How does an antibody hold a helical surface where acidic, polar and greasy side chains sit next to one another? Carboxylates are costly to pull out of water without a partner, while hydrophobic groups favor burial. That was the problem posed by a site on a LexA repressor DNA-binding domain-containing protein from Bacillus. Every structure and binding outcome here was computed, and none was measured in an assay.

The target: MRKITERQFETLQVIENYINEKGFAPTYRELMNMLGLTSPSTVKGLLDALKRKEYVTWEAGSPRTLKVIK

The starting antibody Fv: VH: QVQLVQSGGGVVQPRRSLRLSCAASGFTFSDYSMHWVRQAPGKGLEWVAVIFLSGNNKYYADSVKGRFTVSRDNSKNTLYLQMNSLRAEDTSVYYCARGHFPDGEVEYYIGNLDTWGQGTLVTVSS VL: QPVLTQPPSASGSPGQRVTISCSGSSSFSGKVLFNWYQQLPGTAPKLLIYSNNKRPSGVPDRFSGSKSGTSASLAISGLQSEDEAVYYCAAAEGILSAKIVFGGGTKLTVL

This is the structural model for those sequences.
Amino acid sequence: MRKITERQFETLQVIENYINEKGFAPTYRELMNMLGLTSPSTVKGLLDALKRKEYVTWEAGSPRTLKVIK
Amino acid sequence: QVQLVQSGGGVVQPRRSLRLSCAASGFTFSDYSMHWVRQAPGKGLEWVAVIFLSGNNKYYADSVKGRFTVSRDNSKNTLYLQMNSLRAEDTSVYYCARGHFPDGEVEYYIGNLDTWGQGTLVTVSS
Amino acid sequence: QPVLTQPPSASGSPGQRVTISCSGSSSFSGKVLFNWYQQLPGTAPKLLIYSNNKRPSGVPDRFSGSKSGTSASLAISGLQSEDEAVYYCAAAEGILSAKIVFGGGTKLTVL
């Protein structure tokens, strides 16, 4: 069982909702705006933590490849 | 002591608006999701809405979507429910509740509603 | 369309054990977590059991919860008159869903 914070869970919900609505993954800037954050490093920290916990993946250097692992 | 104190209920005519308030104390309000749950007279519980920590991430029951808006002011430790276009079927006791995030499994967020306000009655009648 | 189904009523005598069932529709994940809420007459609901079988501080250990697949059960041993209440099961509608589904409630009568 991999524990996540409520902020990290909120991040997963926002990613999933965006993909369901738009049909493609959000950018870092779009995600930052949806979470009410002003720092790209905060978004990166959230995504890195979720990736280490195997809840998200993406292709490095490839935009809009972020996805939630279920 | 964790406490939620509600206000703003009353009797209102159909198609009018009402705003409910829920004042929090005894915990760091900005660290928790907050929920609204309602109960029609003599009926069971119906989940209404949730607002997450940022105040930007909100979800609604289909029965109220487009008419109700949940909001929070983290500087005032207060949760709100703006209810527009009220209908007779919105008549209920409305509860605010604090969501406590469970251990770890992302697959099933359940929103442990571990503290509830006292409830406020909203009656929509002509 | 996730639905949680509970019997509308249950009863028991003081000192006995009673169970209250909660059946989830097939749309629930097998990893679903169930909460139970107790609502005493004229009061707000109270969290009784969370994450299937965990008790918040202050809830006596005669209340216990369990899960089998997409179904949950609340057991109350050593039944007391103050246990007379409506009991609700609850779960999230689905994976990553913030939407909570409540069962219809079970009114427990203590003889």

Numbering runs sequentially along each chain. Antibody residues carry a heavy-chain or light-chain label, and unlabeled residues belong to the target. Each design was built on the best so far, the baseline, and compared with it.

The first design made heavy-chain replacements Y32N and G104S. The tyrosine had grazed target Glu6, and the glycine Arg2, Lys3 and Ile4. Introducing them gave no real shift in predicted binding, so the baseline stood. Both new residues stayed peripheral, which probably explains it.

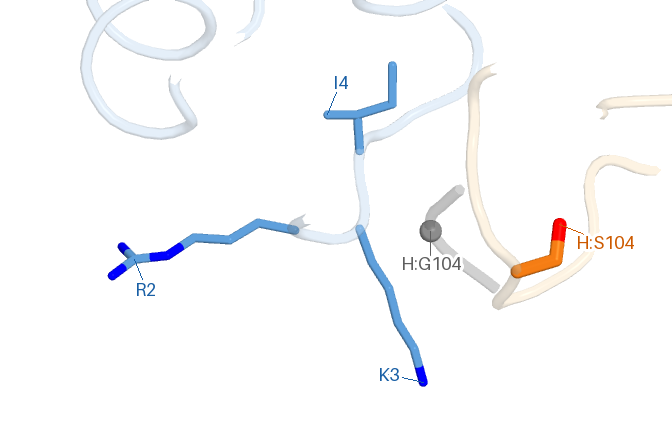
Heavy-chain G104S, with the old residue gray, the new one orange, and target Arg2, Lys3 and Ile4 blue. In every panel, a dashed line is a polar contact in that particular model; the discussion ignores those that don't recur across predictions.

Heavy-chain G104R came with heavy-chain F52D, replacing a ring that lay against Phe9, Glu10 and Gln13. When these were modeled, the complex was severely destabilized. No reliable pose emerged, though trading ring packing for a carboxylate near Glu10 was a plausible cause.

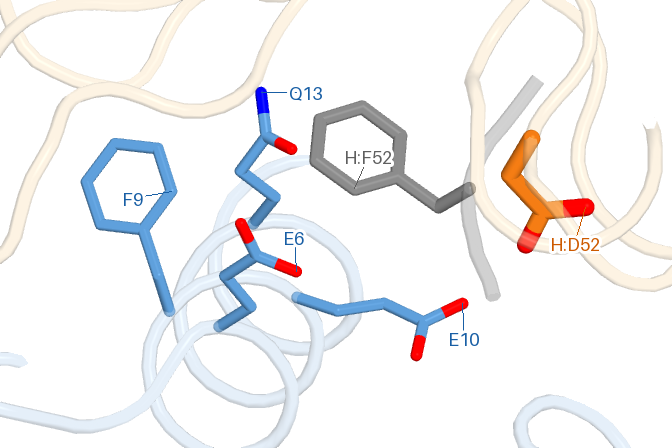
Heavy-chain F52D with target Glu6, Phe9, Glu10 and Gln13.

Next came heavy-chain E105I, V106Y and Y109F with light-chain L96F. The glutamate had touched Met1; the valine Ile4, Leu12 and Tyr55; the tyrosine Phe9; and the leucine Phe9, Gln13 and Glu16. The variant's predicted grip loosened. Heavy-chain Ile105 gained a backbone hydrogen bond to Ile4, but heavy-chain Tyr106 moved to Met1 and Lys3, and heavy-chain Phe109 only skimmed Phe9. Light-chain Phe96 took over Leu12 and Tyr55, perhaps an inadequate substitute for the original packing.

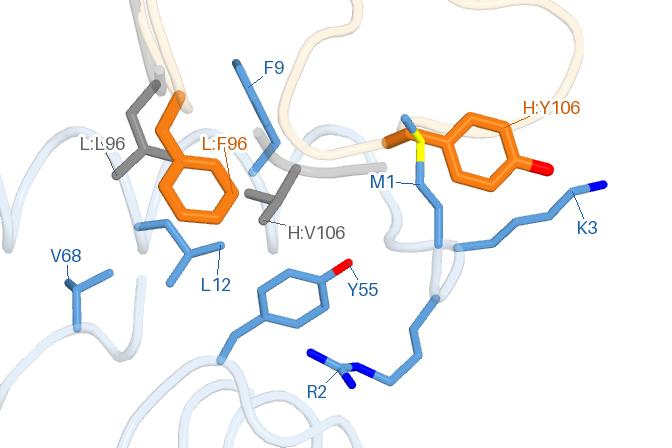
Light-chain L96F and heavy-chain V106Y with target Met1, Lys3, Phe9, Leu12 and Tyr55.

Heavy-chain F101L replaced a ring resting on Ile4, Thr5, Glu6 and Phe9, and light-chain S97T a serine brushing Gln13. The prediction left the antibody binding about as tightly, and neither was kept. Leucine covered the same residues, suggesting that aromaticity was dispensable there.

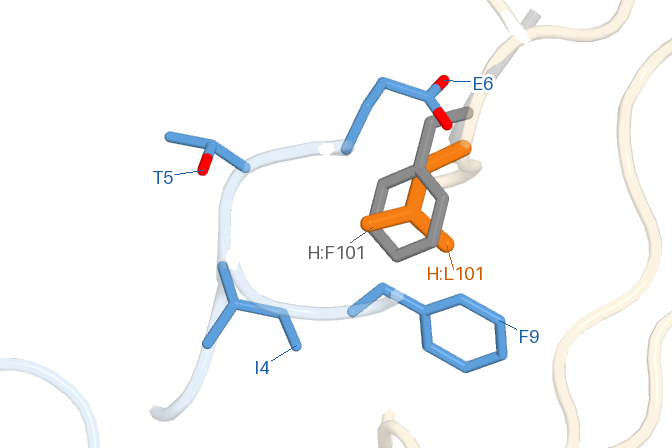
Heavy-chain F101L with target Ile4, Thr5, Glu6 and Phe9.

Heavy-chain S54A and E105T replaced a serine hydrogen-bonded to Glu10 and the glutamate against Met1. Predicted binding improved, and this became the baseline. Alanine sat against Gly36, while threonine only brushed Arg2 and Tyr55. A methyl group may have suited the space beside that glycine, or shedding a charge may have helped at this partly acidic site.

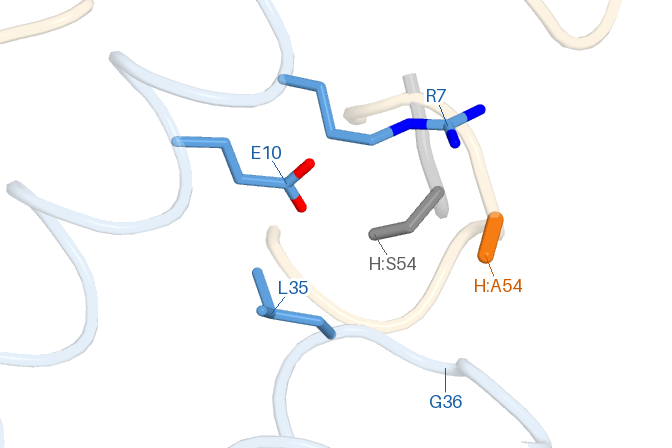
Heavy-chain S54A with target Arg7, Glu10, Leu35 and Gly36.

Heavy-chain F52Y and V106I arrived with light-chain K31R and E93D. The phenylalanine now lay on Glu6 and Glu10, and the valine on Ile4, Phe9, Leu12 and Tyr55; the light-chain pair had no lasting contact. Introducing all four improved predicted binding, and they joined the baseline. Tyrosine hydrogen-bonded to Gln13, isoleucine covered the valine's patch, and heavy-chain Asn57 gained a hydrogen bond to Glu10. Adding polar bonds while preserving packing probably helped, although no replacement was tested alone.

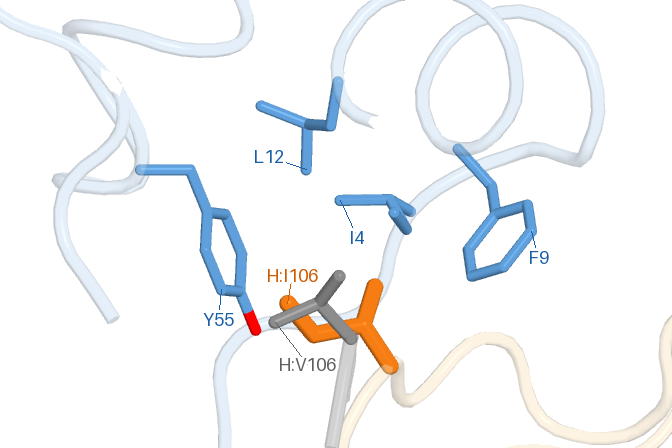
Heavy-chain V106I with target Ile4, Phe9, Leu12 and Tyr55.

Another design combined heavy-chain L53E, A54N and D103Q with light-chain S97W. The leucine had rested on Glu6 and Arg7 and the alanine on Gly36, while the aspartate grazed Lys3 and the serine Gln13. When modeled, the complex was greatly destabilized. It had no trustworthy pose, so repulsion from Glu6 and crowding by tryptophan remained guesses.

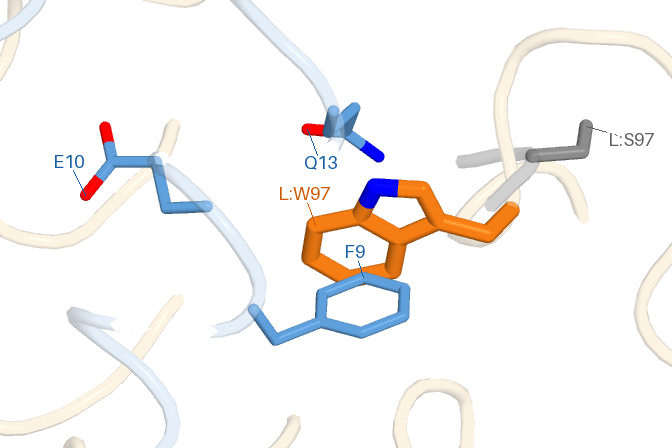
Light-chain S97W, laid onto the baseline pose, with target Phe9, Glu10 and Gln13.

Heavy-chain Y52H, N56R, Y59L and I106E replaced residues touching, respectively, Glu10 and Gln13; Asn33, Leu35 and Gly36; Gln13 and Asn17; and the hydrophobic patch around Leu12. The predicted grip loosened drastically, and the antibody could not be placed reliably. Putting glutamate against greasy side chains was one likely penalty among several.

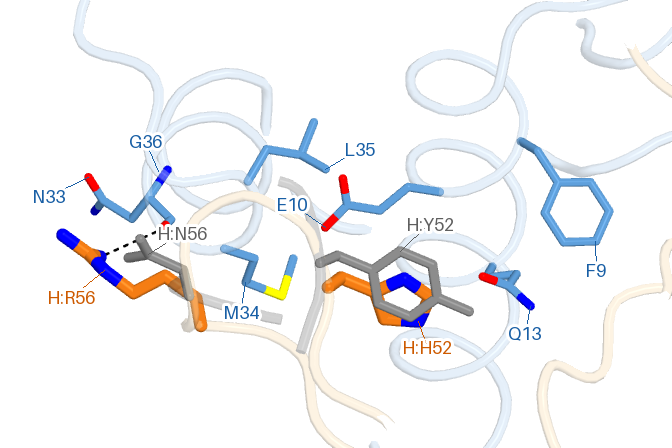
Heavy-chain N56R and Y52H with target Glu10, Gln13, Asn33, Leu35 and Gly36.

Heavy-chain S33R and I106L replaced a serine hydrogen-bonded to Glu6 and the isoleucine on that same patch. The pair was expected to leave the antibody binding less tightly. Arginine formed a salt bridge with Glu6 and leucine kept the patch, but heavy-chain Asn57 lost its bond to Glu10 and heavy-chain Tyr109 its packing against Phe9. Accommodating the new shapes may have disturbed their neighbors.

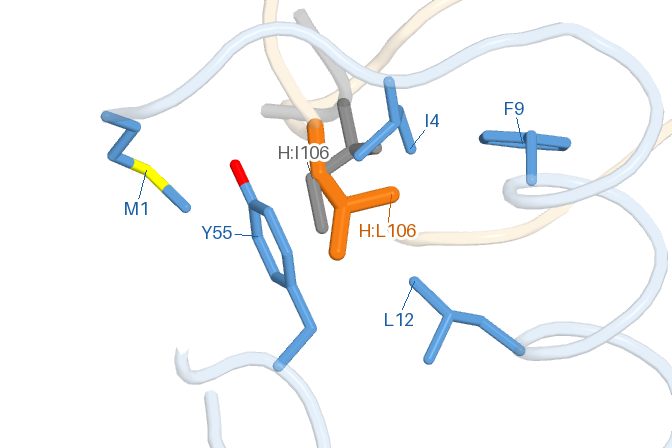
Heavy-chain I106L with target Ile4, Phe9, Leu12 and Tyr55.

Heavy-chain S33L revisited that serine, alongside heavy-chain Y59D, where tyrosine had lain on Gln13 and hydrogen-bonded to Asn17. Predicted binding deteriorated. Leucine touched Glu6 without bonding to it, aspartate made no lasting contact, and heavy-chain Tyr52 and Asn57 lost bonds to Gln13 and Glu10. New links to Glu6 and Lys3 elsewhere apparently could not compensate.

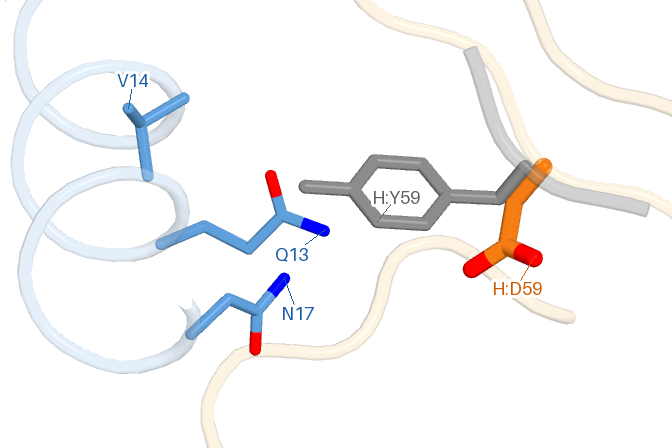
Heavy-chain Y59D with target Gln13, Val14 and Asn17.

Heavy-chain Y52Q and N57D changed residues that both touched Glu10 and hydrogen-bonded to Gln13. Introducing them brought a steep decline in predicted binding, with no dependable pose. The asparagine had also bonded to Glu10, so aspartate plausibly turned attraction into repulsion just as the neighboring ring was lost.

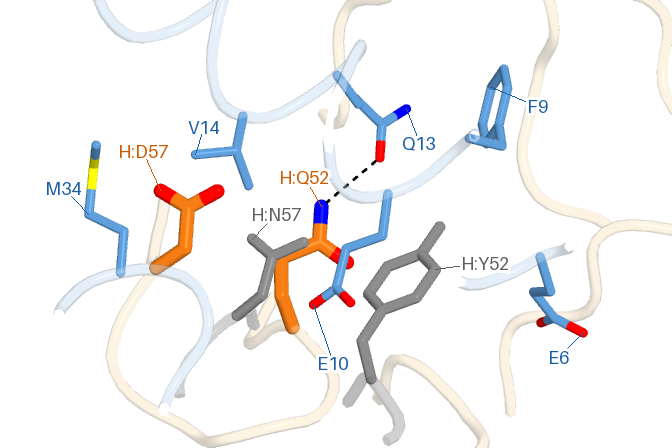
Heavy-chain N57D and Y52Q with target Glu10, Gln13 and Val14.

Heavy-chain N57R, F101N and G104L were combined with light-chain L96F. The asparagine had held Glu10, Gln13 and Val14; the phenylalanine Ile4 through Glu6, plus Phe9; and the leucine Phe9, Leu12, Gln13 and Glu16. The glycine had grazed Lys3. The modeled complex was strongly destabilized. Its geometry was too uncertain to read, but added bulk and lost hydrophobic packing could both have contributed.

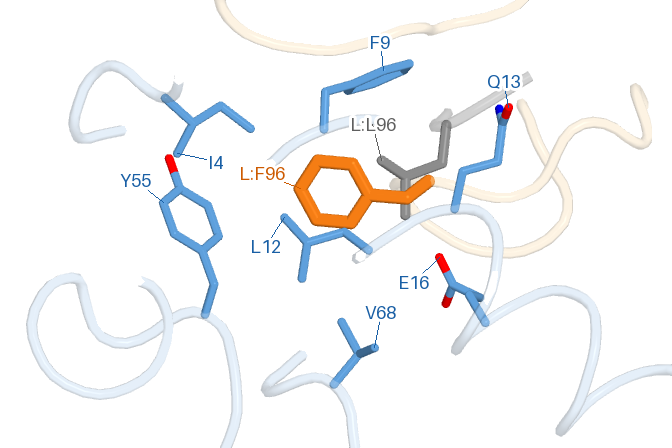
Light-chain L96F with target Phe9, Leu12, Gln13 and Glu16.

Heavy-chain Y52K replaced the ring on Glu10 and Gln13, and light-chain L96W the leucine on Phe9, Leu12 and Glu16. The computed grip loosened sharply, leaving no credible pose. Lysine might have seemed a natural partner for Glu10, but it lacks a flat packing face, and tryptophan may have been too large.

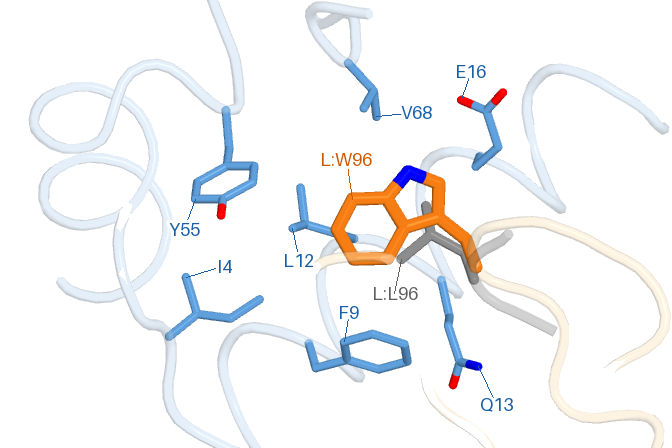
Light-chain L96W with target Phe9, Leu12, Glu16 and Tyr55.

Heavy-chain H100Y and E107D replaced a histidine without regular target contact and a glutamate brushing Arg2. They were predicted to leave the antibody binding more tightly, and both entered the baseline. Tyrosine stayed off the target and aspartate grazed Met1, while heavy-chain Asn57 lost its Glu10 bond and heavy-chain Ile106 its Leu12 contact. The contacts did not explain the gain.

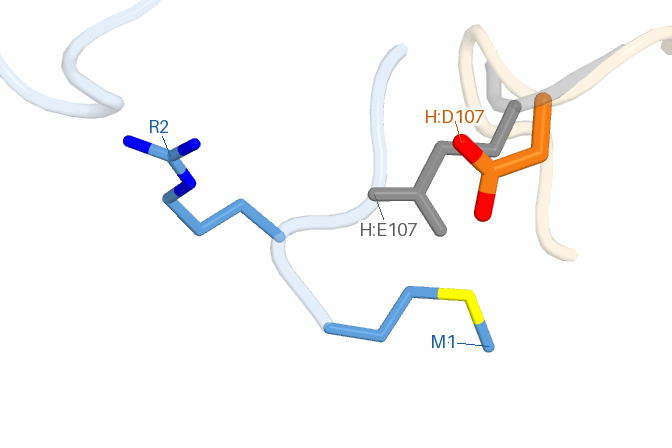
Heavy-chain E107D with target Met1 and Arg2.

Heavy-chain N56G removed a side chain that bonded to the Asn33 backbone and rested on Leu35 and Gly36; light-chain R31Q replaced an arginine skimming Lys70. Modeled binding deteriorated. Glycine only brushed Met34 through Gly36, and glutamine made no lasting contact. Losing the amide's hold on the helix end probably outweighed contacts gained elsewhere.

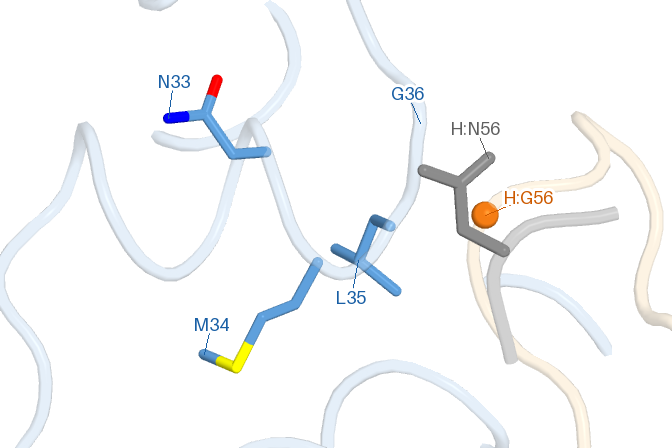
Heavy-chain N56G with target Asn33, Met34, Leu35 and Gly36.

Heavy-chain S33R, at the serine bonded to Glu6, was then paired with heavy-chain T105S, where threonine had lightly touched Met1, Ile4 and Phe9. Introducing them caused a large decline in predicted binding. The Glu6 salt bridge formed again and the new serine grazed Phe9, but heavy-chain Leu53 and Ala54 lost their packing against Arg7 and Gly36. The long arginine may have displaced the adjacent loop.

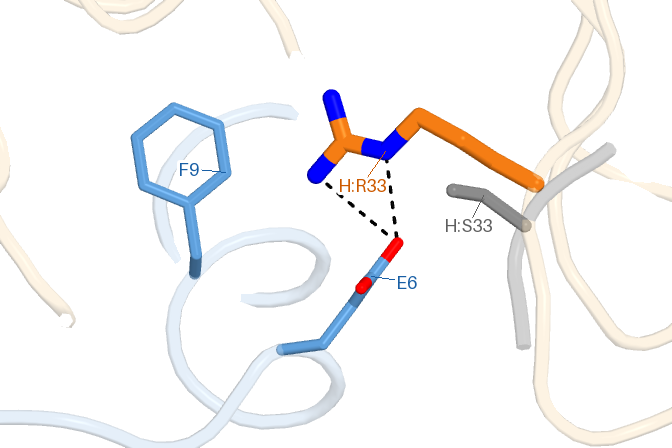
Heavy-chain S33R with target Glu6 and Phe9.

Heavy-chain I110V and light-chain L33Y changed residues with no persistent target contact. When they were modeled, the complex was stabilized, and both were kept. Neither new residue engaged the target, although heavy-chain Tyr52 gained packing against Glu6. An indirect effect on loop positioning was possible but unproven.

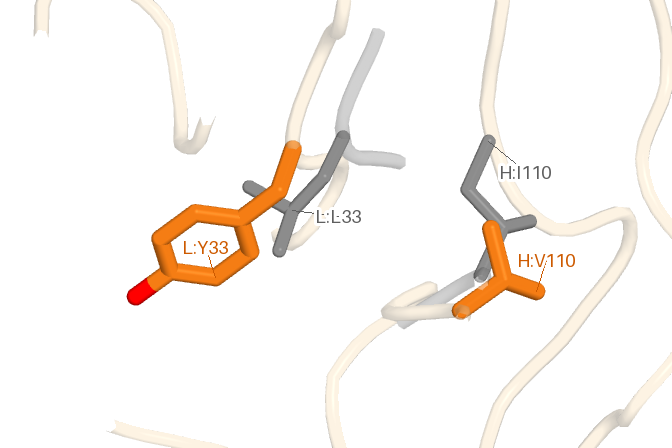
Heavy-chain I110V and light-chain L33Y, with no target residue near enough to draw.

Heavy-chain Y52W replaced the tyrosine spanning Glu6, Glu10 and Gln13, and light-chain A98P an alanine grazing Gln13. The predicted grip loosened. Tryptophan kept the Gln13 hydrogen bond and added Phe9, while proline still grazed Gln13, so the contacts offered no clear reason.

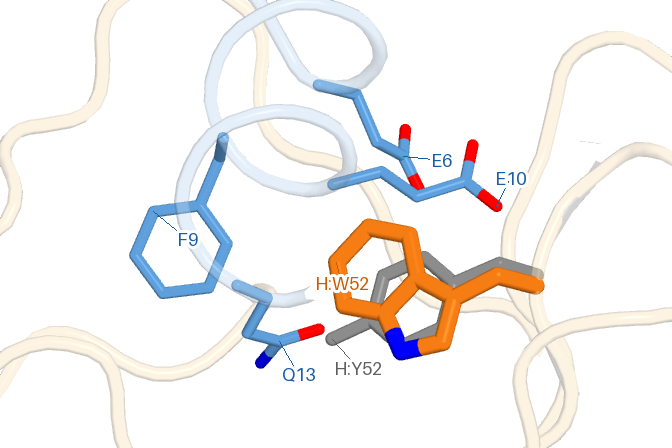
Heavy-chain Y52W with target Glu6, Phe9, Glu10 and Gln13.

The best design therefore carried heavy-chain F52Y, S54A, H100Y, E105T, V106I, E107D and I110V, with light-chain K31R, L33Y and E93D. It was predicted to bind far better than the start, through a confidently modeled interface.

Its sequence: VH: QVQLVQSGGGVVQPRRSLRLSCAASGFTFSDYSMHWVRQAPGKGLEWVAVIYLAGNNKYYADSVKGRFTVSRDNSKNTLYLQMNSLRAEDTSVYYCARGYFPDGTIDYYVGNLDTWGQGTLVTVSS VL: QPVLTQPPSASGSPGQRVTISCSGSSSFSGRVYFNWYQQLPGTAPKLLIYSNNKRPSGVPDRFSGSKSGTSASLAISGLQSEDEAVYYCAAADGILSAKIVFGGGTKLTVL

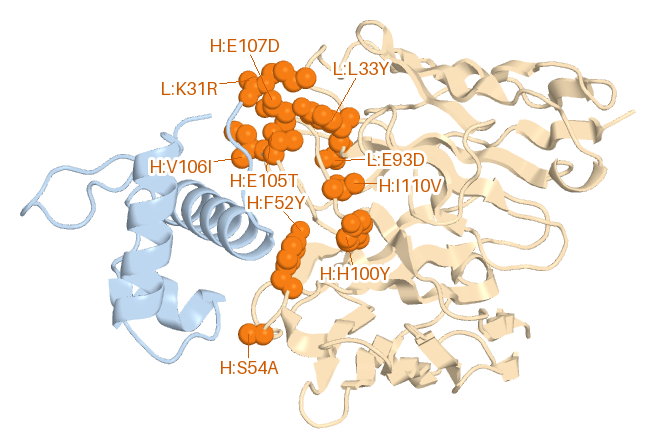
The whole final complex, with the target pale blue, the antibody pale orange and side chains that differ from the start as orange spheres.

For this target, the predictions favored neutral hydrogen-bonding side chains along the polar helix face: heavy-chain Ser33 at Glu6, heavy-chain Tyr52 and Asn57 at Gln13, and heavy-chain Tyr59 at Asn17. Heavy-chain Asn56 held the Asn33 backbone, with small heavy-chain Ala54 against Gly36.

They also favored moderately sized hydrophobic groups: heavy-chain Leu53 on Glu6 and Arg7, phenylalanine or leucine at heavy-chain 101 over Ile4 and Phe9, heavy-chain Ile106 against Tyr55, and light-chain Leu96 on Phe9 and Leu12. Loop positions outside the contact surface were worth varying too.

Because replacements came in groups, the warnings are inferences. The predictions argued against acids near Glu6 and Glu10, charge on the hydrophobic patch, aromatic rings at light-chain 96, and straying from tyrosine or phenylalanine at heavy-chain 52. They also favored keeping heavy-chain 33 small and polar, even when a larger residue offered a salt bridge.